# Interface variants of a minibinder against a DUF2200 protein

The target was a DUF2200 domain-containing protein from Bacillota.

Target sequence: MTRELKKMLFKDIFPLYVNKVERKGHTRQELIDMLNWLCGYDETDIKVCIDKNIDLETFFMDCPKLNPNRKNVTGTICNVKIQDIEDEMIQDIRIMDKLVDDIAKGKKKQIWKS

Starting minibinder sequence: DPEREREARREIRRLRRELREAKREYRRMRAAGLDDEDDDISGMFLDIQYYAAYLRNKFLGPEAQAALREIIDEAEKYA

Co-folded model of the target and the binder:
């Protein structure tokens, strides 16, 4: 199951993220701002990724600028610490997941100011 | 097509089991006071949603679509 993460389509993931943050009283725009910080995409780029059925592997491979400060993101997913993930692209997917969770919990501003 | 439907039902049963196990783990962690804001407990449920979405692209029959949608919606309560 976990190795299939790279094959997930961004179009299927993005609505799940939107639902998660909006259910907690946060906005789609906060999510877009996070993606810009993390990997350099703007809203137009995100629309293209959705429209062209881009998988997560391509999403990270082709992103404009992968932020080196993303490596300061810590936390645990499925009992595995993010910093302990060996595959760097799987790690980046999990960093993205953690940042979405941070938005939902109202924590995004502290992380992104570094 | 019947073989495709059997494959879909197997994957859906497996995913339902994973959802039940995730709910048990969530309750166990809450009871133990391990529901820390820095721990992404919701990640277990997000993974279930990811795989269900992947399966919805693979199995297009109406029965599989409905079951997988139900799994996504149920996991969302915990994600």
């Amino acid at each position: 199951m976990t190795r299939e993460l790279k094959k997930m389509l961004f179009k299927d993931i993005f609505p799940l993220y939107v639902n998660k943050v909006e259910r907690k009283g946060h906005t789609r725009q906060e999510l877009i701002d996070m993606l810009n910080w993390l990997c350099g995409y703007d809203e137009t780029d995100i629309k293209v990724c959705i429209d062209k059925n881009i998988d997560l592997e391509t999403f990270f491979m082709d992103c404009p600028k992968l932020n080196p400060n993303r490596k300061n993101v810590t936390g645990t997913i499925c009992n595995v610490k993010i910093q302990d993930i060996e595959d760097e692209m799987i790690q980046d997917i999990r960093i993205m997941d953690k940042l979405v969770d941070d938005i939902a919990k109202g924590k995004k501003k502290q992380i992104w100011k570094s | 097509d019947p073989e495709r439907e059997r494959e879909a039902r197997r994957e859906i049963r497996r995913l339902r089991r994973e959802l039940r196990e995730a709910k048990r783990e969530y309750r166990r962690m809450r009871a133990a006071g391990l529901d820390d804001e820095d721990d992404d407990i919701s990640g277990m449920f997000l993974d279930i949603q990811y795989y269900a979405a992947y399966l919805r692209n693979k199995f297009l029959g109406p029965e599989a679509q409905a079951a997988l949608r139900e799994i996504i919606d149920e996991a969302e309560k915990y994600a």

All structures and effects on binding described here were computed rather than measured.

## The loop before helix 2

The predicted affinity of the p.Asp38Glu variant, set against the starting design, came out about even. In the binder's loop, Asp38 formed a salt bridge with target Lys107, whereas the longer glutamate only grazed target Lys105. That bridge therefore seemed dispensable, and the starting design remained the running best.

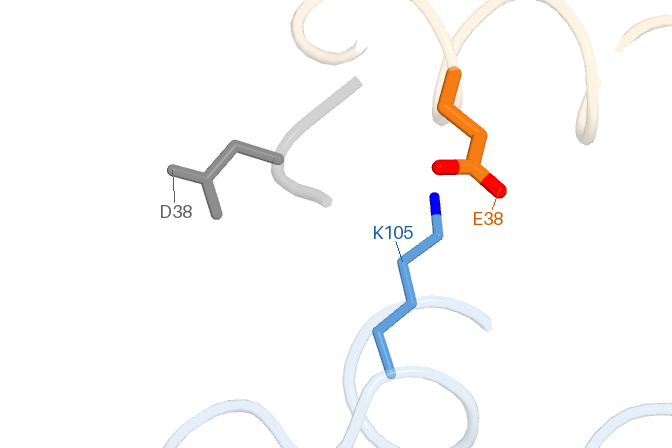
Close-up of p.Asp38Glu beside target Lys105, with the old binder superposed on the new pose (old side chain gray, new orange, target residues blue). Only one of the repeated predictions is pictured each time, with dashes for its possible hydrogen bonds; the text follows the consensus of the predictions, so the two can differ.

The p.Asp39Gly variant's modelled binding outperformed the running best. Asp39 had only brushed target Lys105, and glycine made similarly faint contacts. Nearby, however, binder Asp36 gained a backbone hydrogen bond to target Lys105, and binder Asp38 gained a backbone hydrogen bond and a salt bridge to target Lys98. Glycine's flexibility may have let the acidic loop settle against these lysines. The mutation was carried forward.

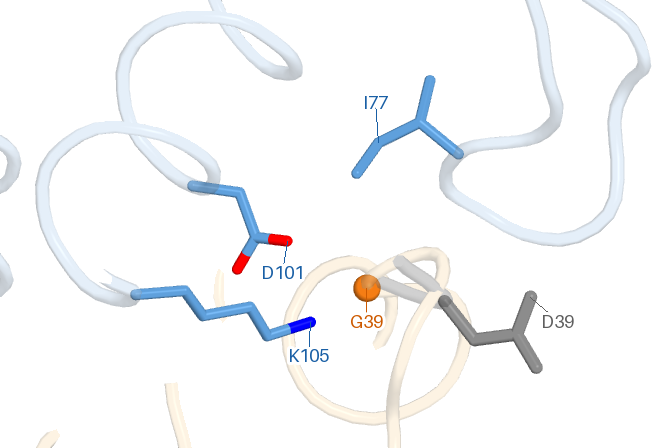
Close-up of p.Asp39Gly with target Ile77, Asp101 and Lys105, the old binder superposed on the new pose.

## Helix 2 and the end of helix 3

With p.Asn57Tyr, the complex was predicted to form less readily than with the running best. The tyrosine in helix 2 preserved asparagine's hydrogen bond to target Asp12 and added packing against target Leu9, Lys11 and Asp12. These richer contacts did not explain the decline, and Asn57 was retained.

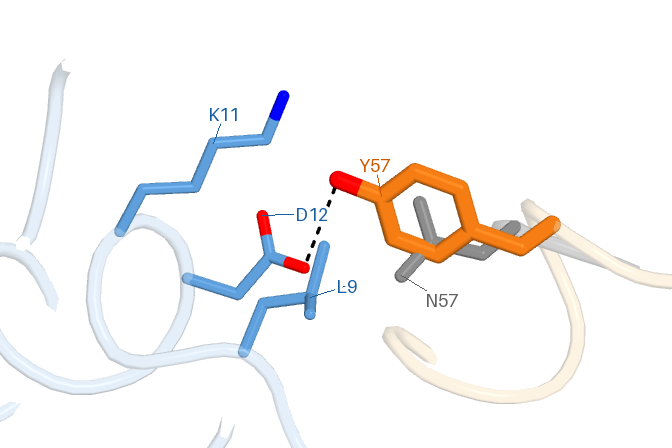
The p.Asn57Tyr site with target Leu9, Lys11 and Asp12.

In this binder, p.Tyr51Pro reduced predicted binding. Tyr51 had rested against target Arg3, while proline made no lasting contact. Binder Tyr50 and Ala53 also lost their packing against target Tyr17 and Asp12, respectively. Proline lacks the amide hydrogen needed within a helix and probably distorted helix 2.

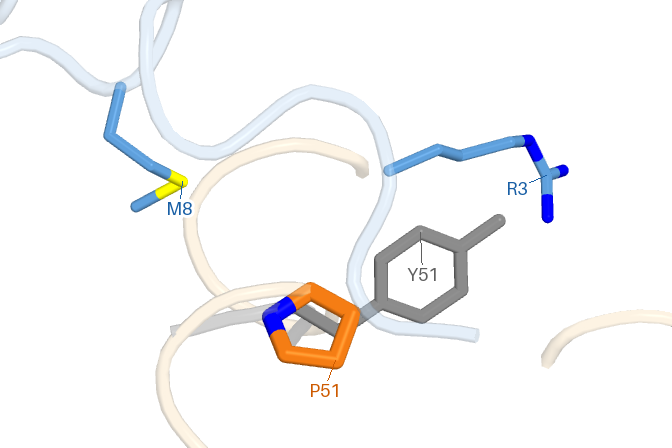
The p.Tyr51Pro site with target Arg3 and Met8.

Against the running best, p.Tyr78Glu was computed to bind far more weakly. Tyr78, in helix 3, had only skimmed target Arg23, and glutamate made no persistent contact, so the interface hardly accounted for so large a loss. The ring may instead have supported the binder's own fold.

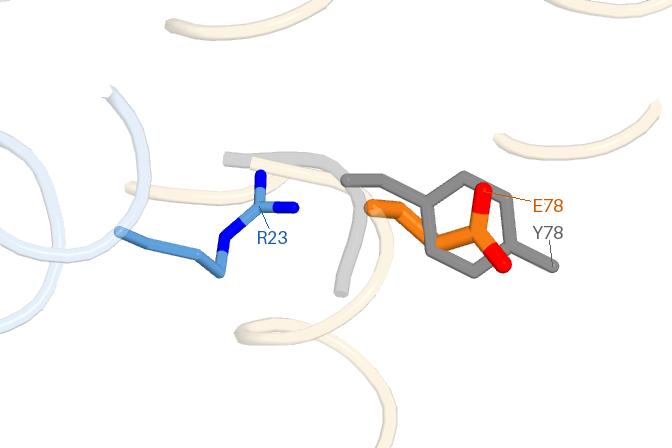
The p.Tyr78Glu site with target Arg23.

The predicted affinity of the p.Glu76Gly variant came out ahead of the running best. Glycine kept the backbone hydrogen bond from this helix 3 position to target Arg23 but gave up glutamate's hydrogen bond and packing with target Asn19. Other losses included the salt bridge between binder Asp38 and target Lys98. The contacts thus left the gain unexplained, although glycine might have eased strain near the helix end. This variant became the running best.

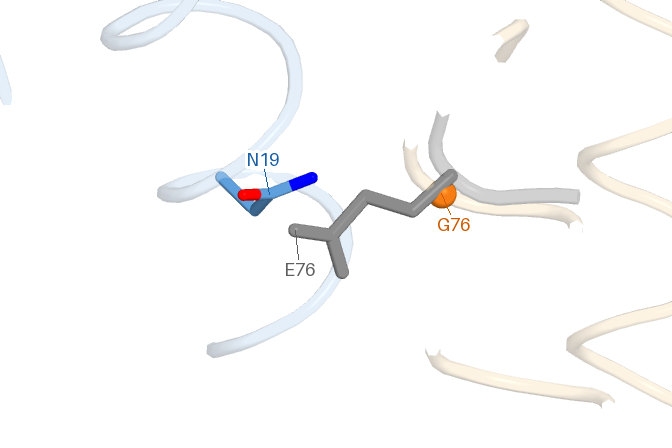
The p.Glu76Gly site with target Asn19.

## The target-facing side of helix 2

The p.Asp40Ser variant's modelled binding roughly paralleled the running best. At the start of helix 2, Asp40 had packed against target Asn79 and hydrogen-bonded to its backbone, whereas the shorter serine scarcely reached that loop. New contacts elsewhere, including a salt bridge from binder Glu37 to target Lys107, may have compensated. Asp40 was kept.

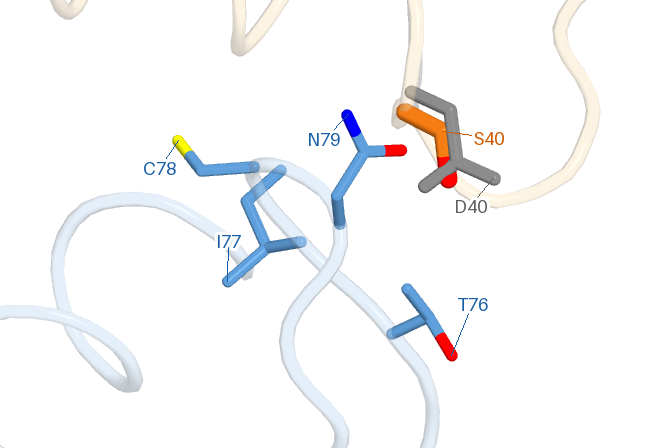
The p.Asp40Ser site with target Thr76, Ile77, Cys78 and Asn79.

When the binder underwent p.Tyr50His, its complex was expected to form about as readily as before. Tyr50 had lain against target Leu5, Met8, Ile13, Leu16 and Asp97, hydrogen-bonding to Tyr17 and Asp97. The smaller histidine packed against target Met8, Ile13 and Tyr17 without those bonds. Gains elsewhere, such as a hydrogen bond from binder Ser42 to target Lys20, possibly offset the loss. The running best was unchanged.

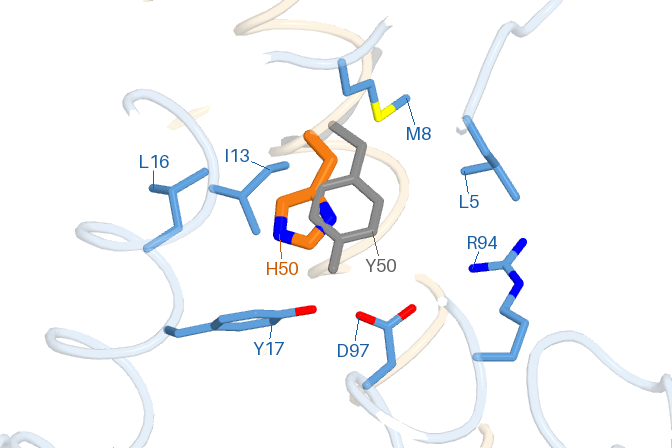
The p.Tyr50His site with target Leu5, Met8, Ile13, Leu16, Tyr17, Arg94 and Asp97.

One helical turn along, p.Tyr54Lys reduced predicted binding. Tyr54 had packed against target Glu4, but lysine lay against target Met8 instead of pairing with the glutamate. Binder Tyr50 lost its own contact with Met8, and binder Ala79 its backbone hydrogen bond to target Arg23, suggesting that the ring at position 54 helped seat the binder.

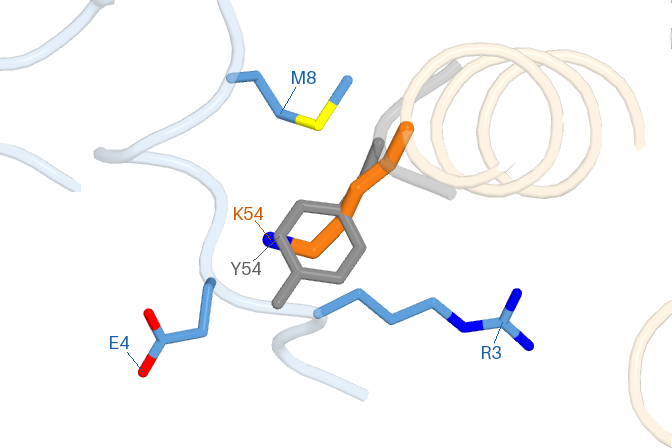
The p.Tyr54Lys site with target Arg3, Glu4 and Met8.

Compared with the running best, p.Tyr50Lys was computed to bind more strongly. Lysine retained tyrosine's packing against target Met8 and Ile13 and exchanged the hydrogen bonds to target Tyr17 and Asp97 for a salt bridge with Asp97. Binder Leu46 meanwhile shifted from Asp97 to Tyr17. A hydrocarbon stem with a charged tip apparently suited this partly hydrophobic, partly acidic site better than tyrosine or histidine, despite the like charge of target Arg94 nearby. The mutation was carried forward.

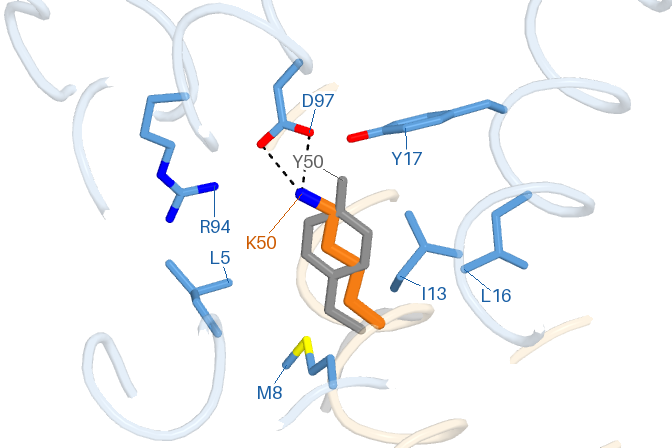
The p.Tyr50Lys site with target Leu5, Met8, Ile13, Leu16, Tyr17, Arg94 and Asp97.

## Contacts across the three helices

The predicted affinity of the p.Glu18Arg variant came out about level with the running best. Both glutamate and arginine at this helix 1 position made only glancing contact with target Met1. The site was probably too peripheral for charge reversal to matter, and Glu18 stayed.

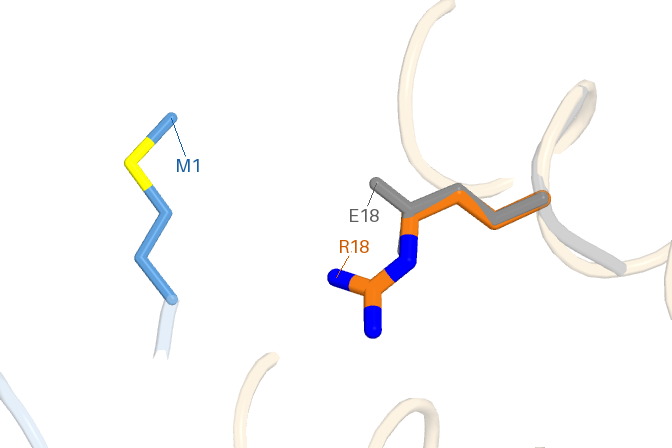
The p.Glu18Arg site with target Met1.

The p.Asn57Arg variant's modelled binding approximately matched the running best. Arginine replaced asparagine's hydrogen bond to target Asp12 with a salt bridge and packed against target Leu9, but also approached the positive target Lys11. Attraction and repulsion may have cancelled. As with tyrosine, extra contact brought no advantage, and asparagine remained.

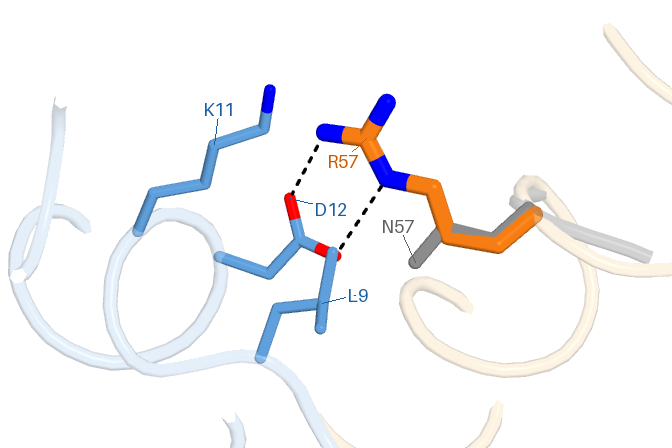
The p.Asn57Arg site with target Leu9, Lys11 and Asp12.

With p.Gly43Phe in helix 2, the complex was predicted to form about as readily as before. Glycine had hardly reached target Cys78, whereas the ring packed against target Ile77, Asp97, Lys98 and Asp101. However, binder Asp38 and Asp40 lost hydrogen bonds to the target, so the bulk seemingly traded polar contacts for packing. The mutation was not adopted.

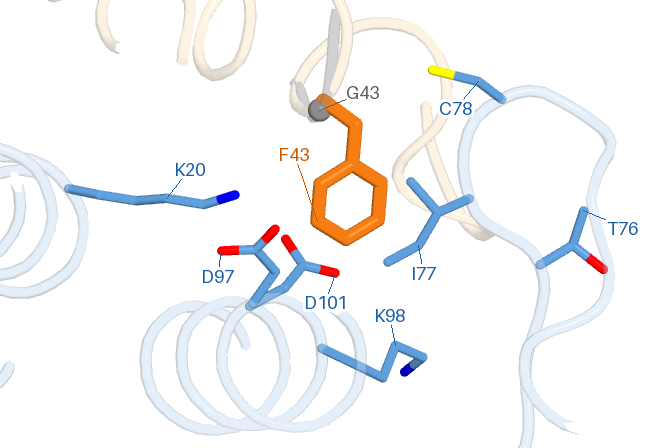
The p.Gly43Phe site with target Lys20, Thr76, Ile77, Cys78, Asp97, Lys98 and Asp101.

In this binder, p.Tyr51Leu left predicted binding essentially unaltered and was not retained. Tyr51 now lay against target Met1, Glu4 and Met8, of which leucine kept only Met1. Together with the proline result, this suggested that a helix-compatible residue mattered more here than an aromatic ring.

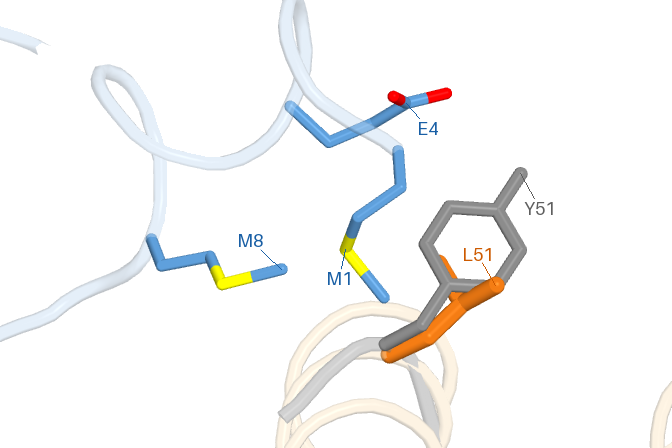
The p.Tyr51Leu site with target Met1, Glu4 and Met8.

Against the running best, p.Asp47Glu was roughly equivalent in computed binding. Either acid at this helix 2 position formed a salt bridge with target Arg94 while lying near the negative target Asp97. Glutamate added packing against target Cys78, but binder Leu46 and Tyr51 lost some of theirs. The conserved charge plausibly explained the tie, and Asp47 stayed.

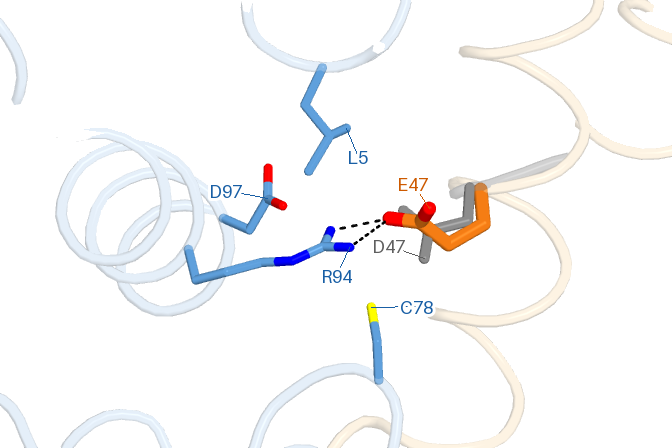
The p.Asp47Glu site with target Leu5, Cys78, Arg94 and Asp97.

The predicted affinity of the p.Gln49Phe variant came out behind the running best. Gln49, in helix 2, had rested on target Leu16, and phenylalanine extended that packing to target Met8 and Ile13. Although salt bridges appeared elsewhere, binder Asp38, Asp40 and Ser42 lost hydrogen bonds to target Lys98, Thr76 and Lys20, respectively. The ring may have pushed the binder out of its preferred position.

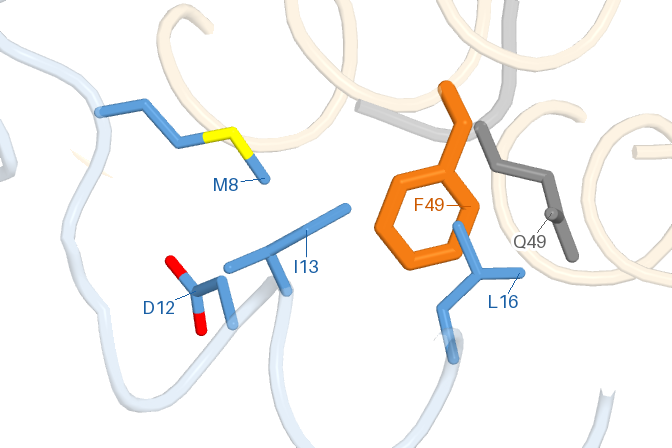
The p.Gln49Phe site with target Met8, Asp12, Ile13 and Leu16.

The p.Lys77Trp variant's modelled binding was on a par with the running best. Both residues at this helix 3 position made a backbone hydrogen bond to target Arg23, which presumably depended little on the binder's side chain. Lys77 was kept.

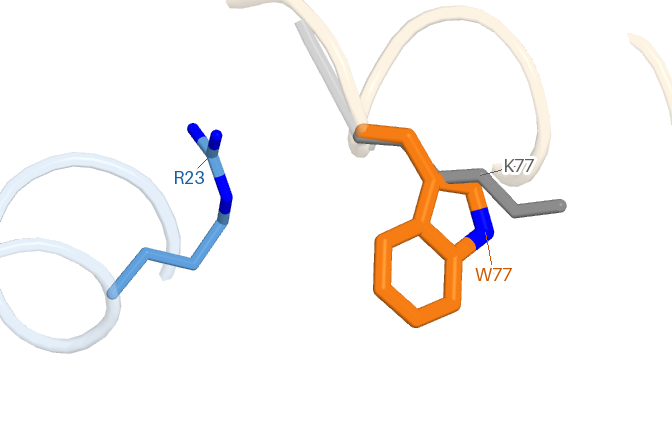
The p.Lys77Trp site with target Arg23.

## The assembled interface

The best design overall combined p.Asp39Gly, p.Tyr50Lys and p.Glu76Gly, and was predicted to bind far better than the starting design, with a confidently modelled interface.

Final sequence: DPEREREARREIRRLRRELREAKREYRRMRAAGLDDEDGDISGMFLDIQKYAAYLRNKFLGPEAQAALREIIDEAGKYA

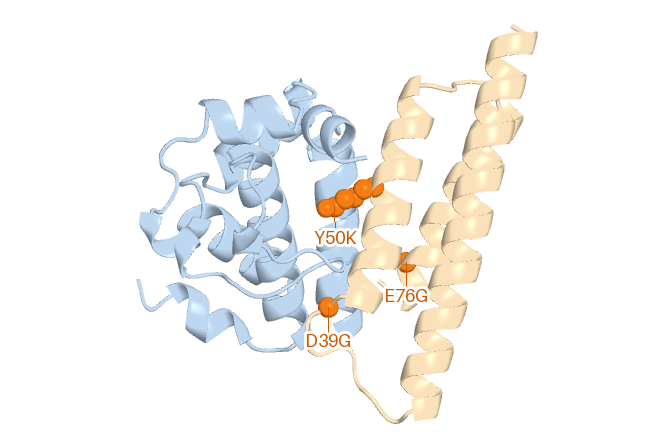
The whole final complex, with the target pale blue, the binder pale orange and side chains differing from the start shown as orange spheres.

The predictions favored an interface centered on binder helix 2. Position 50 did best with lysine, which lay across target Met8 and Ile13 and paired with Asp97. Around it, the models supported either acid at 47 facing target Arg94, glutamine at 49, tyrosine or leucine at 51, tyrosine at 54, and asparagine or arginine at 57 facing target Asp12. On the flanks, they favored glycine at 39, in the acidic loop beside the target's lysines, and at 76, where the binder's backbone met target Arg23.

The changes to avoid, according to the predictions, were proline at 51, lysine at 54, phenylalanine at 49, tyrosine at 57 and especially glutamate in place of Tyr78. Added aromatic bulk brought no predicted benefit, whereas a well-placed charge and flexibility at the edges appeared to suit this target.